Biochemist: An exposed leucine, on a helix crowded with arginines, stands out at this site. It belongs to a leucine-rich repeat domain protein from Rhabditida, and the binder is a nanobody, numbered sequentially.

Target: MYSLEYLDLRNNAIETVESVYPLGSLPCLEALYLKGNPVRKVVEYRTRLLEAFGERNWEVRLDGKAPDDRERDTVRLRLALRRAREEKEEKERKRREKIEEKIRRCY

Starting nanobody: QVQLVESGGGLVQPGGRLRLSCAASGFTDEIIELQWYRQSPGTERELVAAILTSGDFADYGDSVKGRFTISRDNAKTTVYLEMNSLKPEDTATYYCSADADYPLYWGRGTQVTVSS

Here is the predicted structure of the unmutated complex.
């Protein structure tokens, strides 16, 4: 599946962005079709799904449409917030590991 | 139930300022981000500002950077949008939004009109 460039899921019963969010980890996917699914009625479904593709979100066409400038700015902003959150979580994990290592070594 | 209630909208002249508030209630421990979107008739919603619920990081859309400031109170139940140097282009319905790592929750919106 890692080489997949094109995926047609039209006319199915997909209701949530969460259920298709894992498609963002496919490194070569560039064309995704979702027309005829309930998920297209979710507010901001395009930008929320494009967020799943990370830095390559500009490379993905959803139902034949590339992200426009507004969508790209929204995805950039959401990714910035996600990166900041992940950075904080990583620092806290490393801090706890350092404390636990000292406890094992010294106590 | 998560509930988001916006307030503080109104009519203001160009160059003016407003402060929007959003009271969040319900399962706030699950919410990881609070956001402000806006929408003018005939357009798609635009994300204008977002803040982590920790309060450590905020960022802004290009069109409002330097003019708008998002913040939270210490009780973490209210999020604010301070809007300065308002322009007619800022006229929109402003929506508060909360991200609980999925789904995204929405308020009903508050109207901001910038006109002479």
């Amino acid at each position: 599946m890692y080489s997949l460039e094109y995926l047609d899921l039209r006319n199915n019963a997909i209701e949530t962005v969460e259920s298709v969010y894992p498609l963002g980890s496919l490194p070569c996917l560039e064309a995704l079709y979702l027309k005829g699914n309930p998920v297209r009625k979710v507010v901001e479904y395009r930008t929320r799904l494009l967020e799943a593709f990370g830095e390559r979100n500009w490379e993905v066409r959803l139902d034949g449409k590339a992200p426009d400038d507004r969508e790209r700015d929204t995805v950039r902003l959401r990714l910035a917030l996600r990166r900041a959150r992940e950075e904080k979580e990583e620092k806290e994990r490393k801090r706890r590991e350092k404390i636990e290592e000292k406890i094992r070594r010294c106590y | 139930q998560v509930q988001l209630v916006e307030s503080g909208g109104g009519l203001v002249q160009p160059g003016g300022r407003l402060r929007l508030s959003c009271a969040a209630s319900g399962f706030t421990d699950e919410i990881i981000e609070l956001q402000w979107y806006r929408q003018s008739p005939g357009t798609e919603r635009e994300l204008v500002a977002a803040i982590l619920t920790s309060g450590d990081f905020a960022d802004y859309g290009d069109s409002v950077k330097g003019r708008f400031t998002i913040s939270r109170d210490n009780a973490k139940t209210t999020v604010y949008l301070e809007m300065n140097s308002l322009k007619p282009e800022d006229t929109a319905t402003y929506y508060c939004s909360a991200d609980a790592d999925y789904p995204l929750y929405w308020g009903r919106g508050t109207q901001v009109t910038v006109s002479s």

Structural biologist: That is the target's Leu81, near its Arg76, Arg78 and Arg85. Every structure and effect we discuss is computed, with the predicted interface judged in place of any measurement.

Biochemist: Is the nanobody's D56P, in CDR2, predicted to gain affinity?

Structural biologist: No, predicted affinity drops sharply. Asp56 forms a salt bridge with the target's Lys88, while the proline variant has no reliable docking. Proline removes the charge and restricts the backbone, and either could matter.

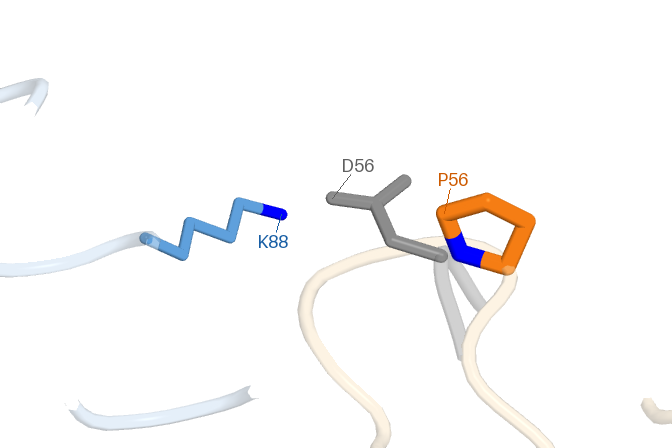
D56P overlaid on the earlier pose by the target's Lys88, with the old side chain gray, the new one orange and target residues blue. Throughout, dashed lines are the polar contacts of just the one model drawn; the description keeps to bonds found in a majority of the models.

Biochemist: Does F57V/A58T, also in CDR2, do anything to binding?

Structural biologist: Yes, it greatly weakens predicted binding. Phe57 covers the target's Ala80, Leu81 and Ala84, whereas Ala58 has no consistent contact. The variant cannot be placed confidently. Valine may be too small for that hydrophobic patch, though threonine could share the blame.

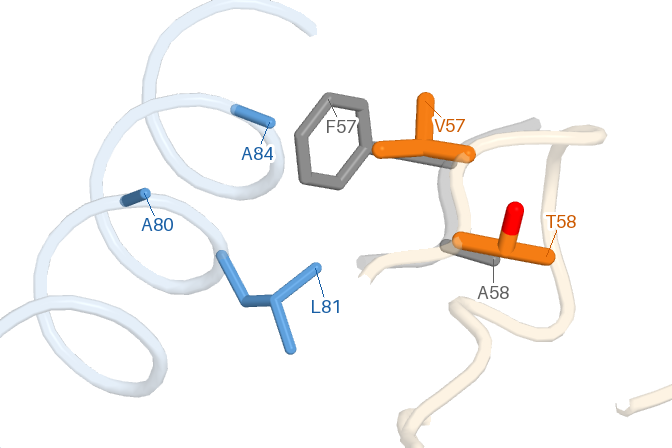
F57V/A58T beside the target's Ala80, Leu81 and Ala84.

Biochemist: If CDR3 carried D99H/Y102L, would binding get stronger?

Structural biologist: No, it is expected to stay about the same. His99 gives up the aspartate's salt bridge to the target's Arg78. Tyr102 lies against the target's Val17, Glu18 and Arg48, and leucine keeps only Glu18. The contacts don't explain why these losses cost so little.

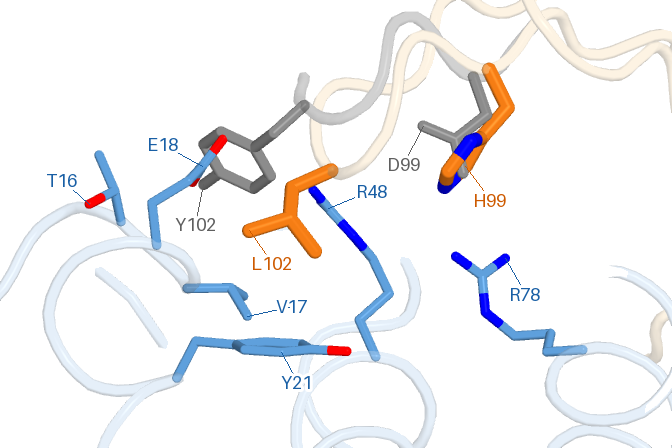
D99H/Y102L with the target's Val17, Glu18, Tyr21, Arg48 and Arg78.

Biochemist: Is binding better after D56S, or not?

Structural biologist: It's predicted to be worse. Serine hardly reaches the target's Lys88, and the nanobody's framework loses some packing too. A short, neutral side chain presumably cannot replace the charge pair in this parent.

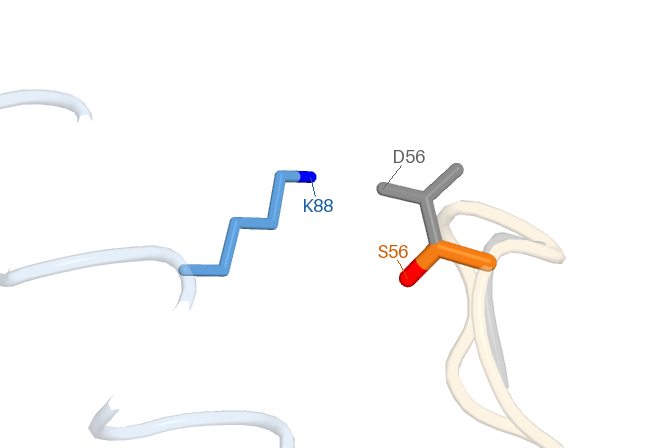
D56S near the target's Lys88.

Biochemist: Will the target be bound less tightly after F57L/L104I?

Structural biologist: Yes, far less tightly in the prediction. Phe57 loses its ring over the Leu81 patch, and CDR3's Leu104, which rests on the target's Arg48, changes its branching. No dependable pose emerges, and I can't separate the two replacements.

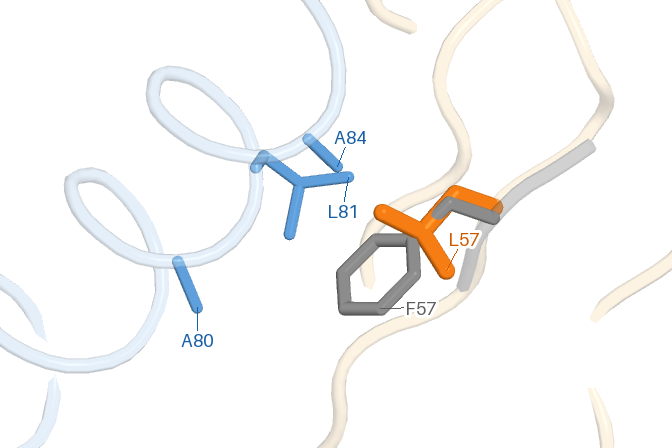
F57L overlaid on the earlier pose, by the target's Ala80, Leu81 and Ala84.

Biochemist: Is L104F a gain-of-affinity replacement?

Structural biologist: Yes, predicted affinity improves, making this the parent. Leucine touches the target's Arg48, while phenylalanine reaches Arg78 as well. Aromatic faces pack well against arginine, which probably explains the gain. The nanobody's Asp59 also picks up the target's Leu77.

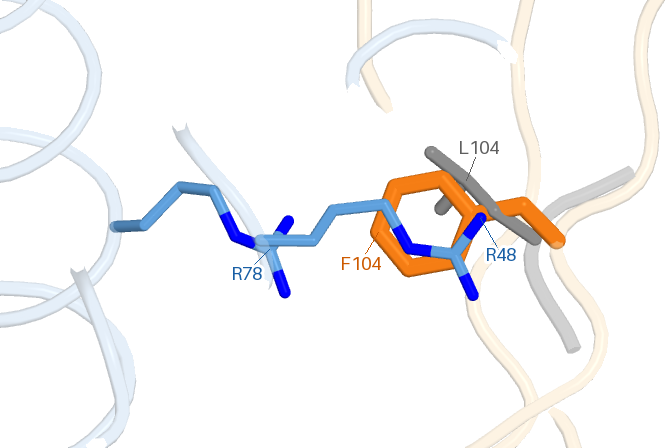
L104F with the target's Arg48 and Arg78.

Biochemist: Does D59E, in CDR2, affect binding at all?

Structural biologist: Yes, it weakens it in the model. Both acids pair with the target's Arg76 and touch Leu77, so the contacts offer no explanation. The longer side chain may simply fit less comfortably.

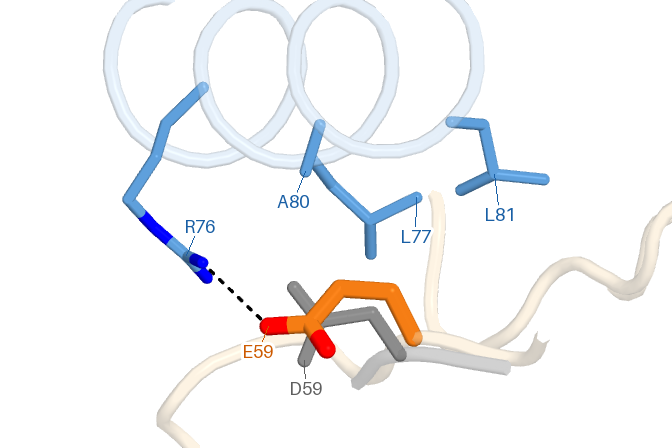
D59E with the target's Arg76, Leu77, Ala80 and Leu81.

Biochemist: With I51F/D56Y in CDR2, would the nanobody bind more strongly?

Structural biologist: No, predicted binding weakens instead. Position 51 only grazes the target's Leu81 either way. Tyr56 lies against the target's Lys88 without the salt bridge. That loss may outweigh new contacts elsewhere, including a bridge from the nanobody's Glu33 to Arg85, although Phe51 could also contribute.

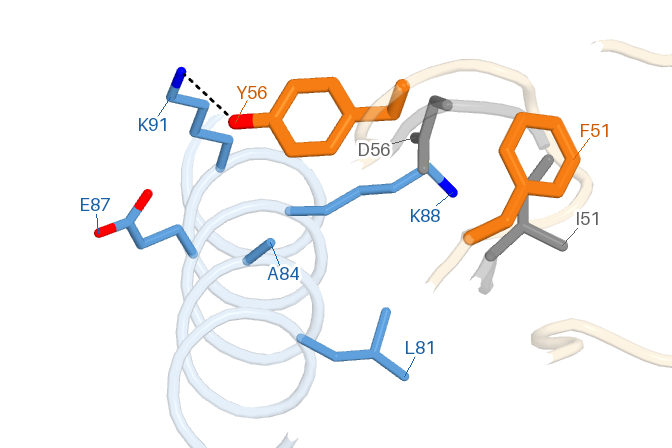
I51F/D56Y with the target's Leu81, Ala84, Glu87, Lys88 and Lys91.

Biochemist: Is binding better after A50S/S54K, in the same loop?

Structural biologist: No, it's computed to be much worse, with no trustworthy pose. Ala50 sits against the target's Leu81, and Ser54 brushes Lys88. A hydroxyl beside that leucine could be unfavorable, as could one lysine near another.

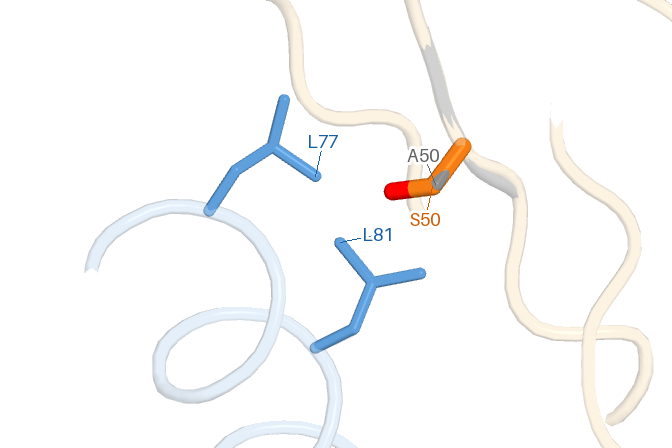
A50S overlaid on the earlier pose, by the target's Leu77 and Leu81.

Biochemist: Will the grip loosen with I32F/Y102F?

Structural biologist: No, the predicted grip tightens, and this becomes the parent. In CDR1, Phe32 lies on the target's Arg85, as isoleucine does. Phe102 keeps the tyrosine's packing on the target's Val17, Glu18 and Tyr21, and meets Arg48 through a backbone hydrogen bond. The hydroxyl looks dispensable, but either replacement could supply the gain.

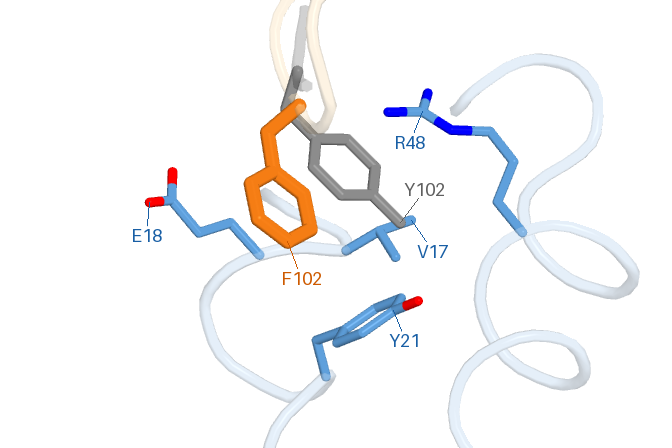
Y102F with the target's Val17, Glu18, Tyr21 and Arg48.

Biochemist: Does L52I/S54G, in CDR2, raise affinity?

Structural biologist: No, it greatly reduces predicted affinity. Leu52 spans the target's Leu81, Ala84 and Arg85, and isoleucine loses Arg85. Gly54, like serine, scarcely meets Lys88, though the nanobody's Thr53 gains a backbone hydrogen bond there. Altered packing or a floppier loop might be responsible.

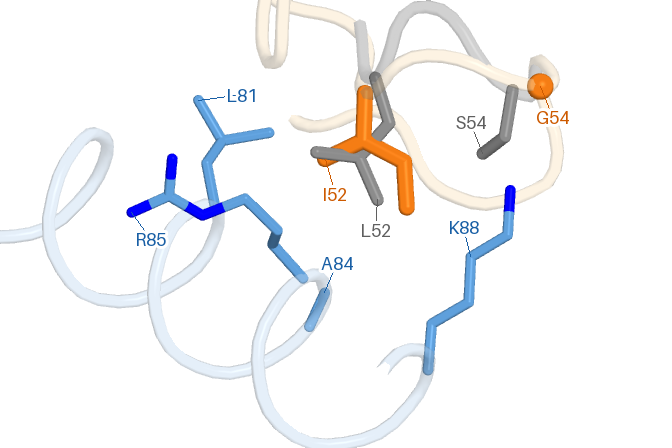
L52I/S54G with the target's Leu81, Ala84, Arg85 and Lys88.

Biochemist: Does F102I make any difference?

Structural biologist: Yes, modelled binding weakens. Isoleucine keeps none of the ring's contacts with the target's Val17, Glu18, Tyr21 or Arg48. Leucine is tolerated here alongside D99H in an earlier parent, so the trouble may be isoleucine's shape as much as the missing ring.

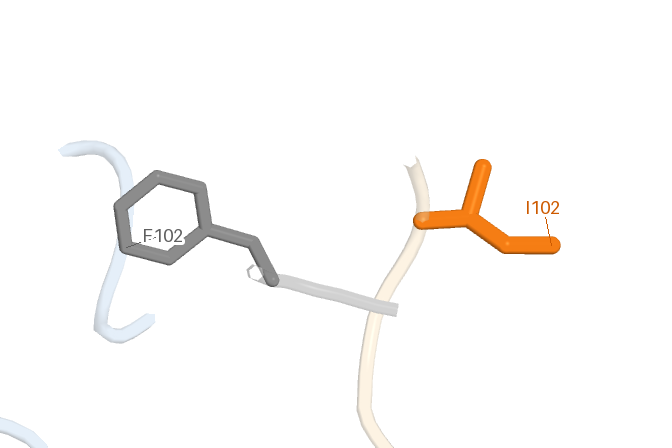
F102I, with the old binder overlaid on the new pose and no target residue near enough to draw.

Biochemist: If the nanobody carried F57R/F104E, would it bind more strongly?

Structural biologist: No, it is expected to bind far more weakly. Arg57 still touches the target's Leu81 and Ala84 but loses Ala80, and the nanobody's Ala50 slips off Leu81. Glu104 adds a salt bridge to the target's Arg48. That apparently cannot offset replacing two rings with charges, one over a hydrophobic patch.

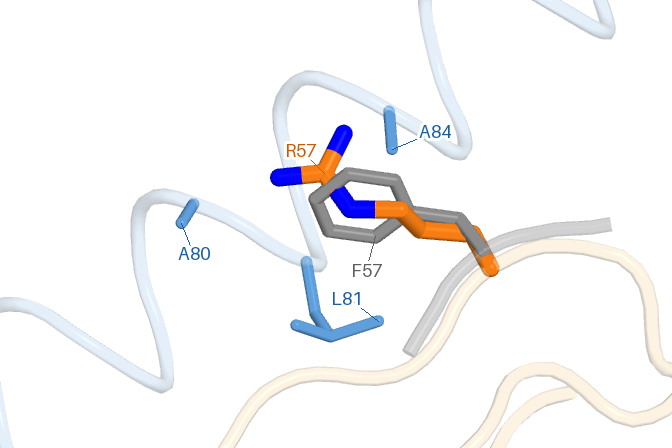
F57R with the target's Ala80, Leu81 and Ala84.

Biochemist: Is binding better after I51D/D99N, or not?

Structural biologist: Not better; it's essentially unchanged in the prediction. Asp51 stays at the fringe of the target's Leu81. Asn99 loses the bridge to the target's Arg78, while other contacts come and go. As with His99, that bridge seems expendable.

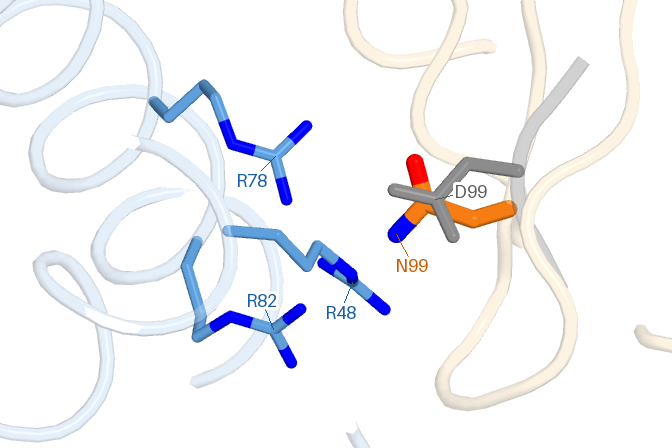
D99N with the target's Arg48, Arg78 and Arg82.

Biochemist: Will the target be held less tightly after I51P/F104Y?

Structural biologist: Yes, predicted binding is much weaker, and the docking becomes uncertain. Ile51 has little contact to lose, but proline could distort its strand. Tyrosine adds a hydroxyl where Phe104 meets the target's Arg48. Neither effect is isolated.

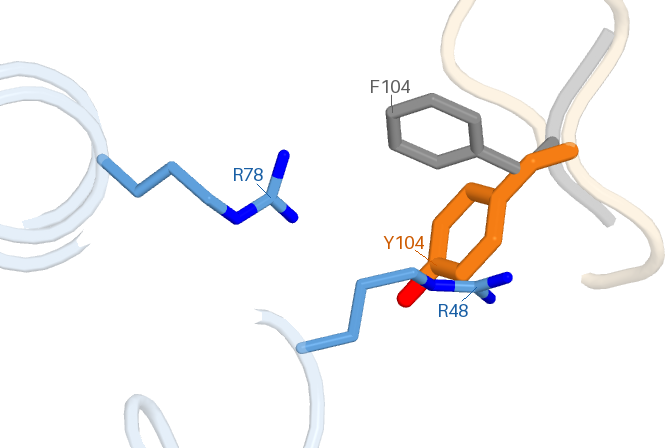
F104Y overlaid on the earlier pose, by the target's Arg48 and Arg78.

Biochemist: Is E33Y/I51Y a gain-of-affinity pair?

Structural biologist: Yes, predicted affinity improves, so it becomes the parent. In CDR1, Glu33 touches the target's Leu81, while tyrosine also packs against Arg85 and hydrogen-bonds to it. Tyr51 remains peripheral. The nanobody's Gln35 gains a hydrogen bond to Arg78, although Leu52 leaves Leu81 and Asp56 loses its Lys88 bridge. Tyr33 is a plausible source of the gain, but it never appears without Tyr51.

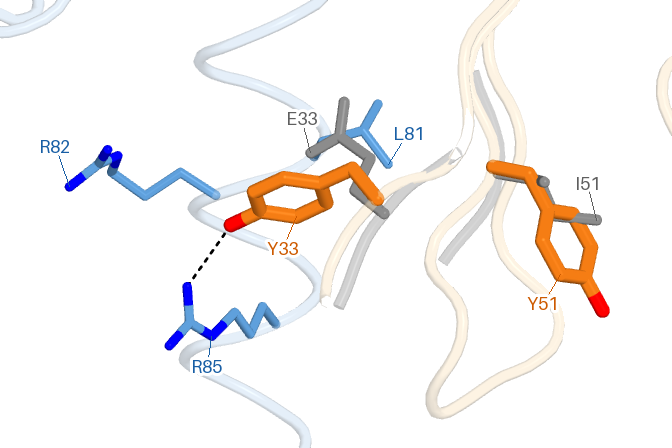
E33Y/I51Y with the target's Leu81, Arg82 and Arg85.

Biochemist: Does F57Y/F102N do anything to binding?

Structural biologist: Yes, it weakens the computed interaction. Tyr57 preserves the contacts with the target's Ala80, Leu81 and Ala84. Asn102 touches the target's Glu18 and hydrogen-bonds to Arg48 but loses Tyr21, and several framework contacts go. The lost ring is my suspect, though the added hydroxyl may matter.

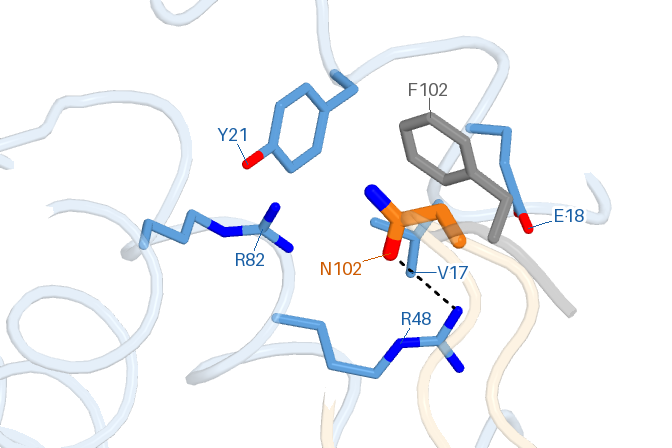
F102N with the target's Val17, Glu18, Tyr21, Arg48 and Arg82.

Biochemist: Which design is best overall?

Structural biologist: The one carrying I32F/E33Y/I51Y/Y102F/L104F. It is predicted to bind far better than the start, with a confidently modelled interface.

Final nanobody: QVQLVESGGGLVQPGGRLRLSCAASGFTDEIFYLQWYRQSPGTERELVAAYLTSGDFADYGDSVKGRFTISRDNAKTTVYLEMNSLKPEDTATYYCSADADFPFYWGRGTQVTVSS

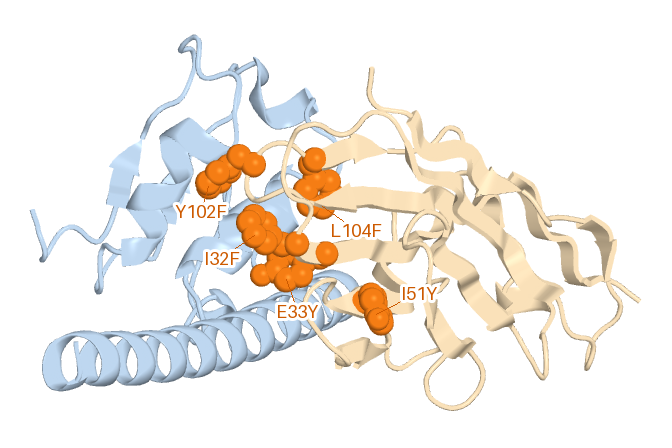
The final complex, with the target pale blue, the nanobody pale orange and side chains that differ from the start as orange spheres.

Biochemist: So what does this target want from a binder?

Structural biologist: The predictions favor hydrophobic cover around its Leu81 and aromatic rings against its arginines. The nanobody's Ala50, Leu52 and Phe57 cover the stretch from Ala80 to Arg85, with Phe32 and Tyr33 against Arg85. Phe104, the only gain isolated by a single replacement, meets Arg48 and Arg78, and Phe102 lies on Glu18 and Tyr21. The framework's Tyr37, Arg45, Leu47 and Trp106 add packing, although no step tests them.

Among the nanobody's acids, the models prefer aspartate at 59, facing the target's Arg76. They favor keeping Asp56 too, even though its bridge is absent from the final pose, while Asp99 looks replaceable. They argue against proline in CDR2, isoleucine at 102, and giving up Phe57 or Phe104, with the caveat that those two rings are only ever replaced alongside another residue.